The target is a MerR family regulatory protein from Candidatus Kryptonia: MIYYIKDLALRLGVSRVTIINWEKRGFLKKPKRDKNNRRIYTDDDIREILSLVRETDYFKNLKKYRRNKKSNQTG

The starting binder is a nanobody (VHH): QVQLQESGGGLVQAGGSLRLSCVASGRTDGLDRRVWFRQAPGKERKFVAAINRGIIMYAESVKGRFTISRDNAKNTVHLQMNSLKPEDTAVYYCHSYDNYEYEKYWGKGTQVTVSS

Computed backbone of the complex, before any changes:
């Protein structure tokens, strides 16, 4: 099965821009592209990336920090 | 074509140490990213550590206990595992990805067993 970046973003709970930035910084691998230059992911790619993101403190802390920053603000 | 071979696994008591090695051979040009995954019996394969040029990442469960390093002269990546725990028991797989040909490579794995 072939997936696109929107499918990965949905499963990770982040924006597509976030995924692209992670890729640019070298935290994620650069995926294959289809003939329309869209990023494509296999089932195995999805599982590997989900494991990396879910198991590493860096990604968890960035998501938590962003949400905590919003929740800590008062009007 | 790339071949990855893991070594250094074994049986060790809790609190002990092991050093895993992953040697890459064949067409190793462009293999900047090397990753360790592990798979415990009945569990899915999980990320452990990665090295991608100067970028190093660890799973939270191993941070501070495991150290990944690279010896470019030998196309070898090491995983120094200290303060081992029974929950570290798994088959450890070396994984690499070629950014130019978009090819994935996996080793056959090396068993690590940590007894209490």
């Amino acid at each position: 099965m072939i997936y696109y970046i929107k499918d990965l973003a949905l499963r990770l709970g982040v924006s597509r821009v976030t995924i692209i930035n992670w890729e640019k910084r070298g935290f994620l691998k650069k995926p294959k592209r289809d003939k329309n230059n869209r990023r494509i992911y296999t089932d195995d790619d999805i599982r590997e990336i989900l494991s990396l993101v879910r198991e590493t403190d860096y990604f968890k802390n960035l998501k938590k920090y962003r949400r905590n920053k919003k929740s800590n603000q008062t009007g | 074509q790339v071949q990855l071979q893991e070594s250094g696994g074994g049986l060790v008591q809790a609190g002990g140490s092991l050093r895993l090695s992953c040697v890459a051979s064949g067409r190793t040009d462009g293999l900047d990213r090397r990753v360790w995954f592990r798979q415990a019996p009945g569990k899915e394969r999980k990320f452990v550590a990665a090295i991608n040029r100067g970028i190093i990442m660890y799973a939270e469960s191993v941070k501070g206990r495991f150290t990944i390093s690279r010896d470019n002269a030998k196309n070898t990546v090491h995983l120094q595992m200290n303060s081992l725990k029974p929950e570290d028991t798994a088959v450890y797989y070396c994984h690499s990805y070629d950014n130019y040909e978009y090819e994935k490579y996996w080793g056959k794995g090396t068993q690590v067993t940590v007894s209490s």

The site comprises a lysine-rich target loop, G26 to K32, and a mostly helical stretch from about E48 to K60. The nanobody meets the loop with R33 in CDR1, N52, I55 and M57 in CDR2, and Y97 and Y102 in CDR3. Its framework residues F37, F47, E60 and W106 lie along the helical stretch.

Residues are numbered sequentially along each chain, not by an antibody scheme, and below they belong to the binder unless marked as the target's. All structures and binding effects described here are inferred by computation, not observed.

## Design 1: N99D+Y102F

N99D+Y102F, both in CDR3, is predicted to boost binding and becomes the parent sequence. N99 only grazes target K30, whereas D99 rests against it, plausibly helped by their opposite charges. F102 keeps the tyrosine's packing on target P31 and K32, so the hydroxyl appears dispensable. Either substitution could account for the gain.

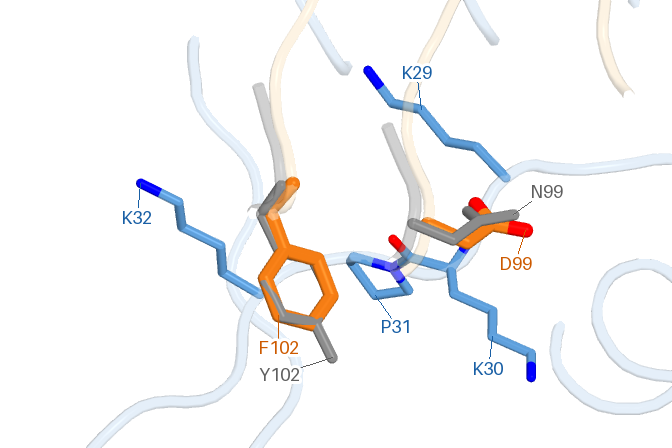
Y102F and N99D beside target K29, K30, P31 and K32, with old side chains in gray, new ones in orange and target residues in blue. The close-ups each come from a single predicted structure, whose polar contacts are dashed; a bond that most other predictions lack is treated as absent in the text.

## Design 2: Y58W+F102G

With Y58W+F102G, predicted affinity decreases sharply, and the parent sequence stands. Position 58 in CDR2 only skims target E55 and T56 with either ring. Glycine at 102 gives up the packing on target P31 and scarcely reaches target K32, making the lost phenyl ring the likelier cause.

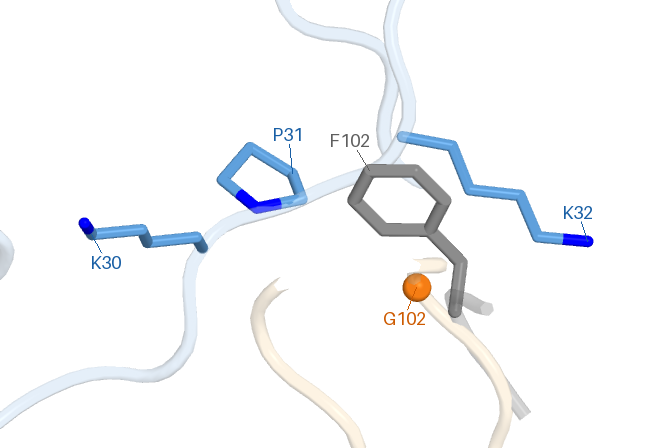
F102G beside target K30, P31 and K32.

## Design 3: Y58N+K104R

Y58N+K104R leaves predicted affinity essentially unchanged and is not adopted. In CDR3, R104 adds packing on target D44 and E48 but repeats the lysine's compromise: salt bridges to target D45 and E48, with a positive charge close to target K29. N58 stays peripheral. Elsewhere, K63 gains a salt bridge to target D57 as E60 stops packing on it.

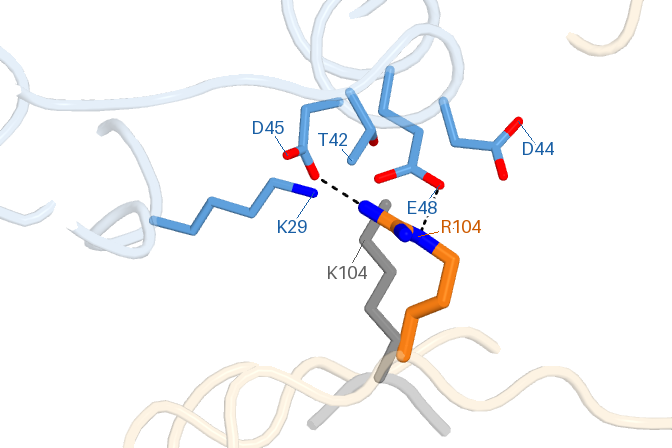
K104R among target K29, T42, D44, D45 and E48.

## Design 4: E101R+K104S

E101R+K104S is computed to be favorable, and both substitutions are carried forward. Serine at 104 forfeits the salt bridges to target D45 and E48, but also removes the positive charge beside target K29. Relief of that repulsion may outweigh the lost pairing. Position 101 in CDR3 has no stable target contact in either form, although its charge reversal could still contribute.

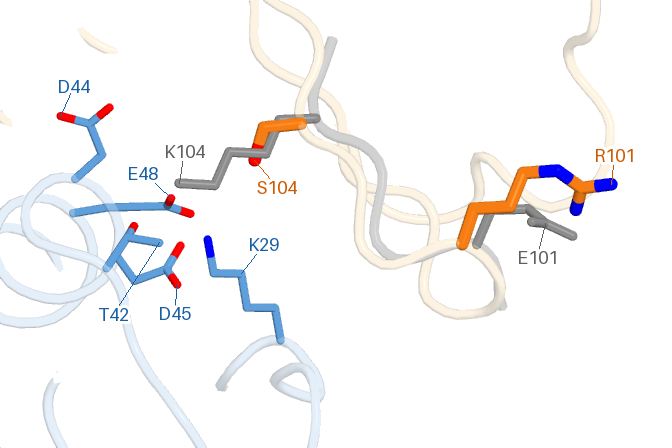
K104S and E101R with target K29, T42, D44, D45 and E48.

## Design 5: N52H+R53G

The CDR2 pair N52H+R53G is predicted to diminish binding and is set aside. H52 preserves the hydrogen bond to the backbone of target G26, and position 53 has no lasting target contact before or after. However, target G26 loses a hydrogen bond from R33 and packing from I55. One possibility is that the flexible glycine loosens CDR2 and disturbs its neighbors.

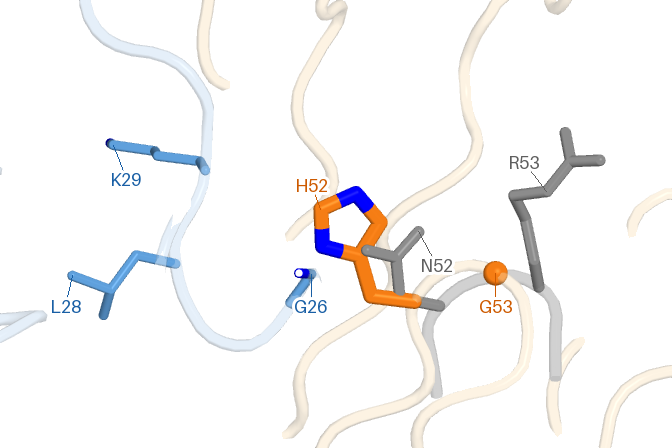
N52H and R53G near target G26, L28 and K29.

## Design 6: I55L+Y97N

Predicted affinity decreases steeply for I55L+Y97N, so neither substitution is kept. L55 covers target G26 and F27 as isoleucine does. N97 still touches target K29 but loses the tyrosine's packing on target K30 and its hydrogen bond to that residue's backbone, probably the main cost. R33 also loses its bond to target G26, and a new hydrogen bond from S104 to target K29 does not compensate.

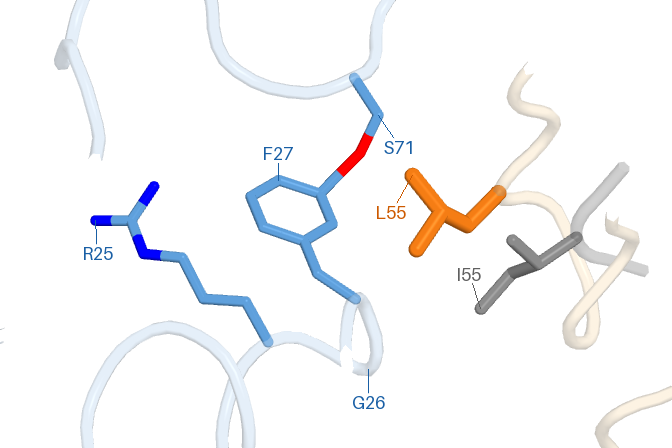
I55L with target R25, G26, F27 and S71.

## Design 7: R33E+A59N

R33E+A59N is computed to be strongly unfavorable and is discarded. In the parent sequence, R33 donates hydrogen bonds to the backbone of target G26 and F27, while A59 in CDR2 sits against target E55. The variant cannot be placed reliably on the target, so its contacts are unknown. Glutamate cannot donate such bonds, which may explain part of the loss.

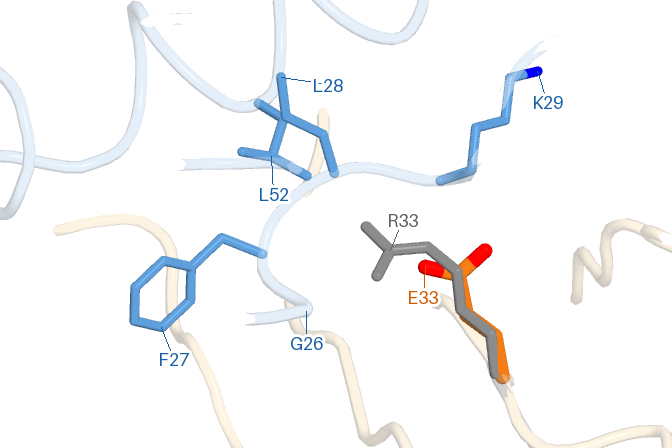
R33E laid onto the parent sequence's pose, with target G26, F27, L28, K29 and L52.

## Design 8: R33N+S104N

R33N+S104N is predicted to diminish binding greatly, leaving the parent sequence in place. No dependable model of the complex emerges. Because S104 only brushes target K29, suspicion falls mainly on position 33, where asparagine may be too short to reach the target backbone at G26 and F27.

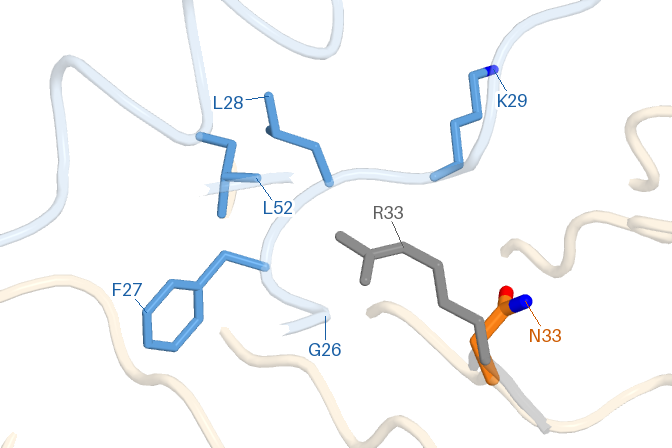
R33N with target G26, F27, L28, K29 and L52.

## Design 9: Y97R+F102Y

For Y97R+F102Y, predicted affinity decreases markedly, and the pair is dropped. R97 retains the hydrogen bond to the backbone of target K30, but no longer packs on that residue and brings a positive charge next to target K29. Y102 contacts target K32 without reaching target P31. Since tyrosine at 102 covers both in the starting design, the arginine is the more probable source of disruption.

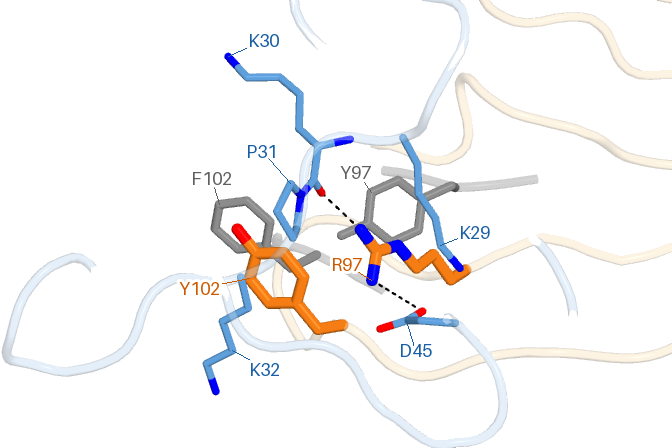
Y97R and F102Y with target K29, K30, P31, K32 and D45.

## Design 10: D29E+N52H

Predicted affinity increases with D29E+N52H, which becomes the parent sequence. H52 now rests on target G26 instead of hydrogen bonding to it, and R33 trades its backbone partner at target F27 for target L28. Position 29 in CDR1 makes no persistent target contact either way. These shifts do not clearly explain the gain. N52H also appears in design 5, so the accompanying substitutions evidently matter.

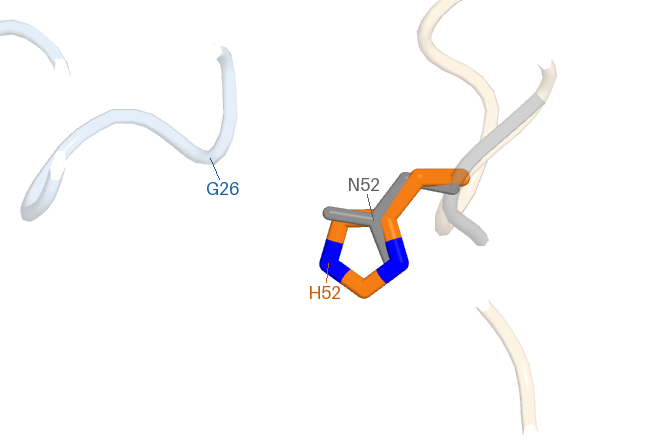
N52H beside target G26.

## Design 11: R33W+F102W

R33W+F102W is predicted to boost binding, and both tryptophans enter the parent sequence. W33 exchanges arginine's hydrogen bonds to the target backbone for broad packing across target G26, F27, L28 and K29. W102 packs on target P31 and K32, though no longer on target K30, and adds a hydrogen bond to the backbone of target P31, which a phenyl ring cannot supply.

Large, flat rings seem to suit this loop, although their individual effects are unresolved. Meanwhile, H52 forms a hydrogen bond to the backbone of target G26, K63 forms a salt bridge with target D57, and F47 loses contact with target E55.

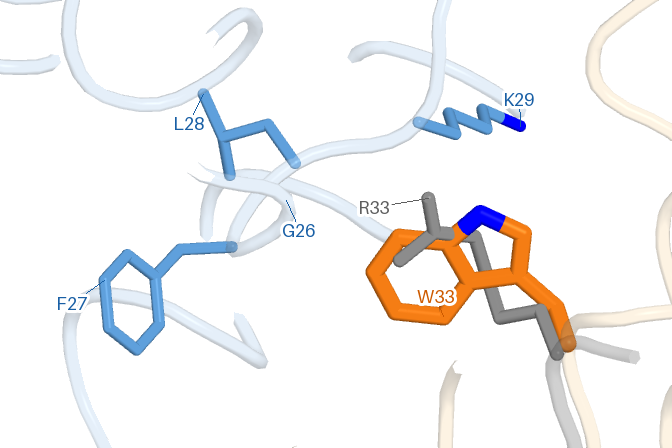
R33W with target G26, F27, L28 and K29.

## Design 12: Y58H+Y97L

Y58H+Y97L is computed to be highly unfavorable and is not retained. The variant has no trustworthy bound arrangement. In the parent sequence, Y58 is marginal to the interface, whereas Y97 lies against target K29 and hydrogen bonds to the backbone of target K30. A leucine side chain cannot make that bond, suggesting that hydrophobicity alone is insufficient at 97.

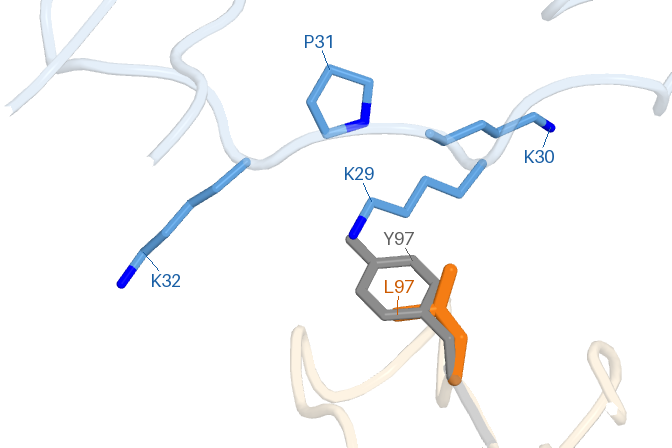
Y97L laid onto the parent sequence's pose, with target K29, K30, P31 and K32.

## Design 13: H95N+Y97P

With H95N+Y97P, predicted affinity decreases greatly, and the parent sequence is unchanged. The variant's position on the target is uncertain. H95 in CDR3 has only a glancing contact with target E48 to lose. Proline at 97 removes the side chain that engages target K29 and K30, and may also distort CDR3.

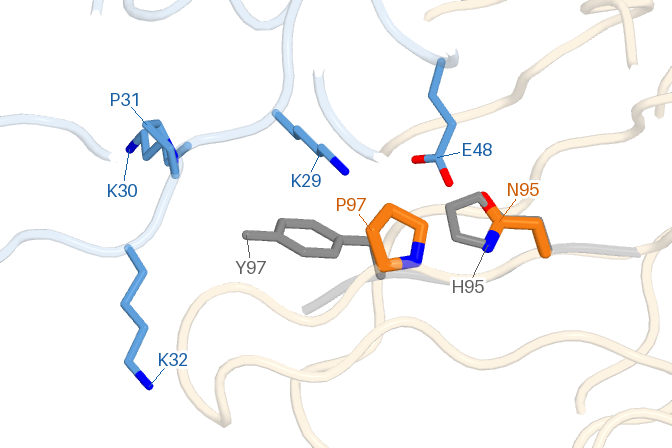
Y97P and H95N laid onto the parent sequence's pose, with target K29 to K32 and E48.

## Design 14: W33Y+A59M

W33Y+A59M is predicted to diminish binding substantially and is rejected. Y33 keeps contact with target K29 but leaves target G26, F27 and L28, hydrogen bonding to target E48 instead. H95 also bonds to that glutamate, while W106 stops packing on it. The new polar contacts appear to be a poor exchange for coverage of the loop. M59 still meets target E55, though its bulk may carry a cost.

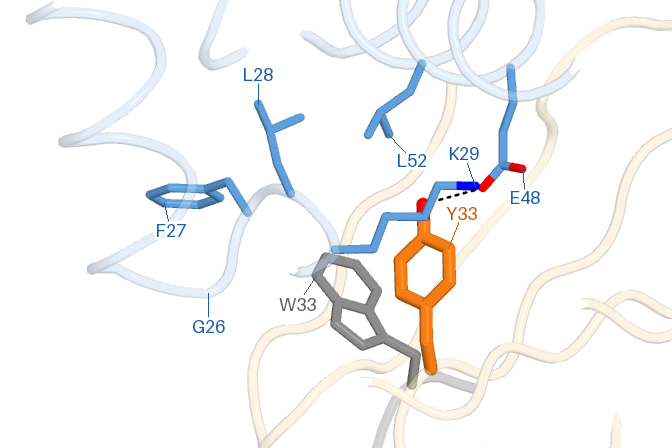
W33Y with target G26 to K29, E48 and L52.

## Design 15: W33Q+D99Q

W33Q+D99Q is computed to be very unfavorable and goes no further. With no reliable complex to inspect, the explanation rests on what is removed. Glutamine at 33 lacks the broad face that covers target G26 to K29. At 99, it neutralizes an aspartate that packs against target K30 and hydrogen bonds to its backbone. Both changes could matter.

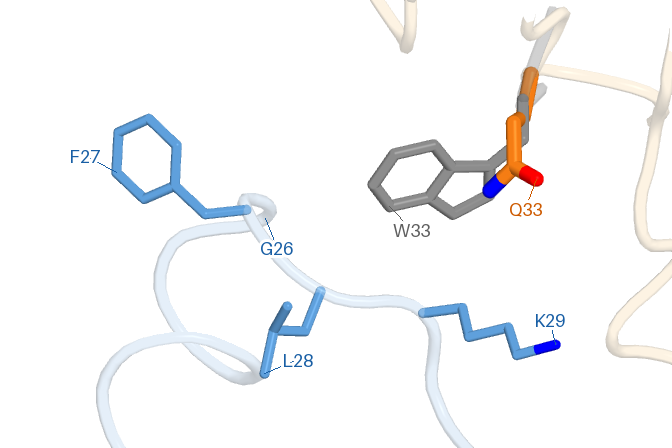
W33Q laid onto the parent sequence's pose, with target G26, F27, L28 and K29.

## Design 16: D99N+W102L

Predicted affinity decreases sharply with D99N+W102L, and the parent sequence is kept. N99 holds the hydrogen bond to the backbone of target K30 but loses the packing there. L102 touches target K30 and K32, giving up both packing and hydrogen bonding at target P31, which suggests that a branched aliphatic chain replaces the ring poorly. Farther away, M57 separates from target F27 and K63 loses its salt bridge to target D57.

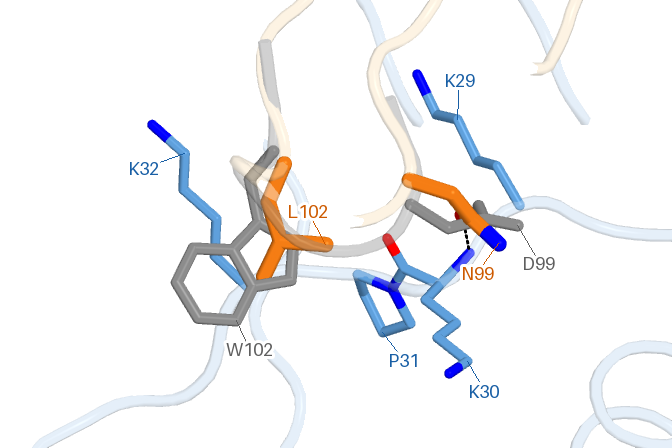
W102L and D99N with target K29, K30, P31 and K32.

## Design 17: M57G+Y100D

M57G+Y100D is predicted to diminish binding severely and is not carried forward. The variant yields no convincing binding mode. In the parent sequence, M57 spans target F27, L52 and T56, linking the loop to the helical stretch, while Y100 in CDR3 has no consistent target contact. Uncovering that largely hydrophobic patch is the likelier cause, although an effect on CDR3 shape remains possible.

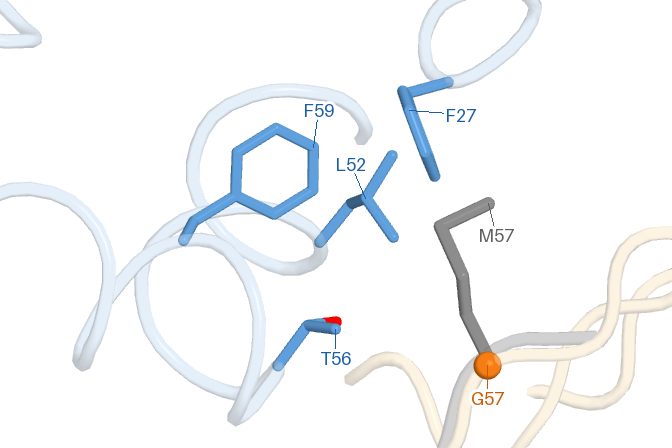
M57G laid onto the parent sequence's pose, with target F27, L52, T56 and F59.

## Design 18: A59G+Y97D

A59G+Y97D is computed to be strongly unfavorable and is set aside. Its contacts cannot be assigned with confidence. Glycine removes the methyl group that meets target E55, and aspartate removes the ring beside target K29. A negative charge near the target's lysines apparently does not make up for those losses.

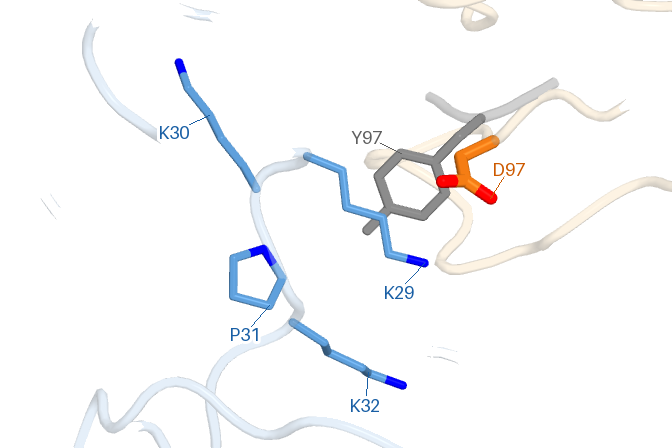
Y97D laid onto the parent sequence's pose, with target K29, K30, P31 and K32.

## Design 19: A59Y+W102E

For A59Y+W102E, predicted affinity decreases by a wide margin, and neither substitution is adopted. The bound geometry is unresolved. Glutamate at 102 offers neither the ring nor the hydrogen bond donor that tryptophan presents to target P31, and tyrosine at 59 may crowd target E55.

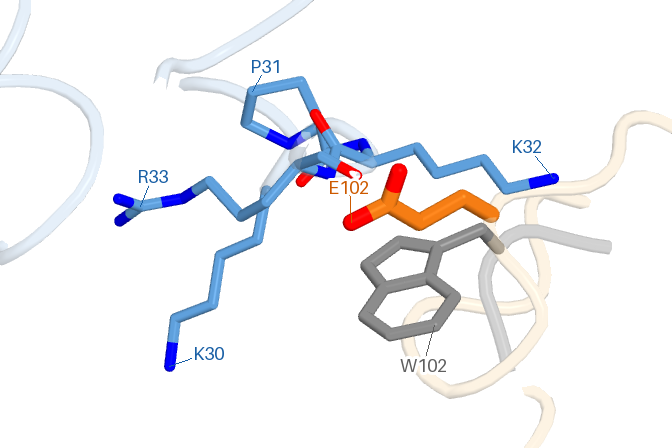
W102E laid onto the parent sequence's pose, with the target's K30, P31, K32 and R33.

## Final sequence and target preferences

The best sequence overall is that of design 11: QVQLQESGGGLVQAGGSLRLSCVASGRTEGLDWRVWFRQAPGKERKFVAAIHRGIIMYAESVKGRFTISRDNAKNTVHLQMNSLKPEDTAVYYCHSYDDYRWESYWGKGTQVTVSS

It carries D29E+R33W+N52H+N99D+E101R+Y102W+K104S relative to the start. Its predicted affinity is far higher, and its interface is modelled with confidence.

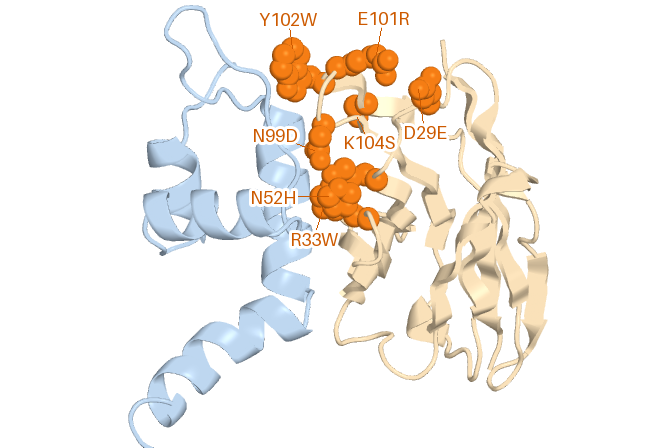
The final complex, with the target in pale blue, the binder in pale orange and side chains that differ from the start as orange spheres.

The predictions favor aromatic side chains along the target loop, paired with hydrogen bonds to its backbone. Tryptophan at 33 covers target G26 to K29, tyrosine at 97 engages target K29 and K30, and tryptophan at 102 holds target P31 and K32. An acidic residue at 99 complements target K30, H52 and I55 meet target G26, and a long hydrophobic side chain at 57 joins the two parts of the site.

Along the helical stretch, the modelled interface uses F37 and W106 on target E48, F47 on target S51 and L52, and a small alanine at 59 on target E55. E60 and K63 form salt bridges with target K60 and D57, respectively. These framework residues are never varied, so their alternatives are untested.

The predictions disfavor short polar or acidic residues at 33, any tested replacement of Y97, nonaromatic residues at 102 and glycine at 57. They also lean against positive charge beside target K29 at 97 or 104, with serine preferred at 104. Because every design changes two positions, each single-position preference remains an inference.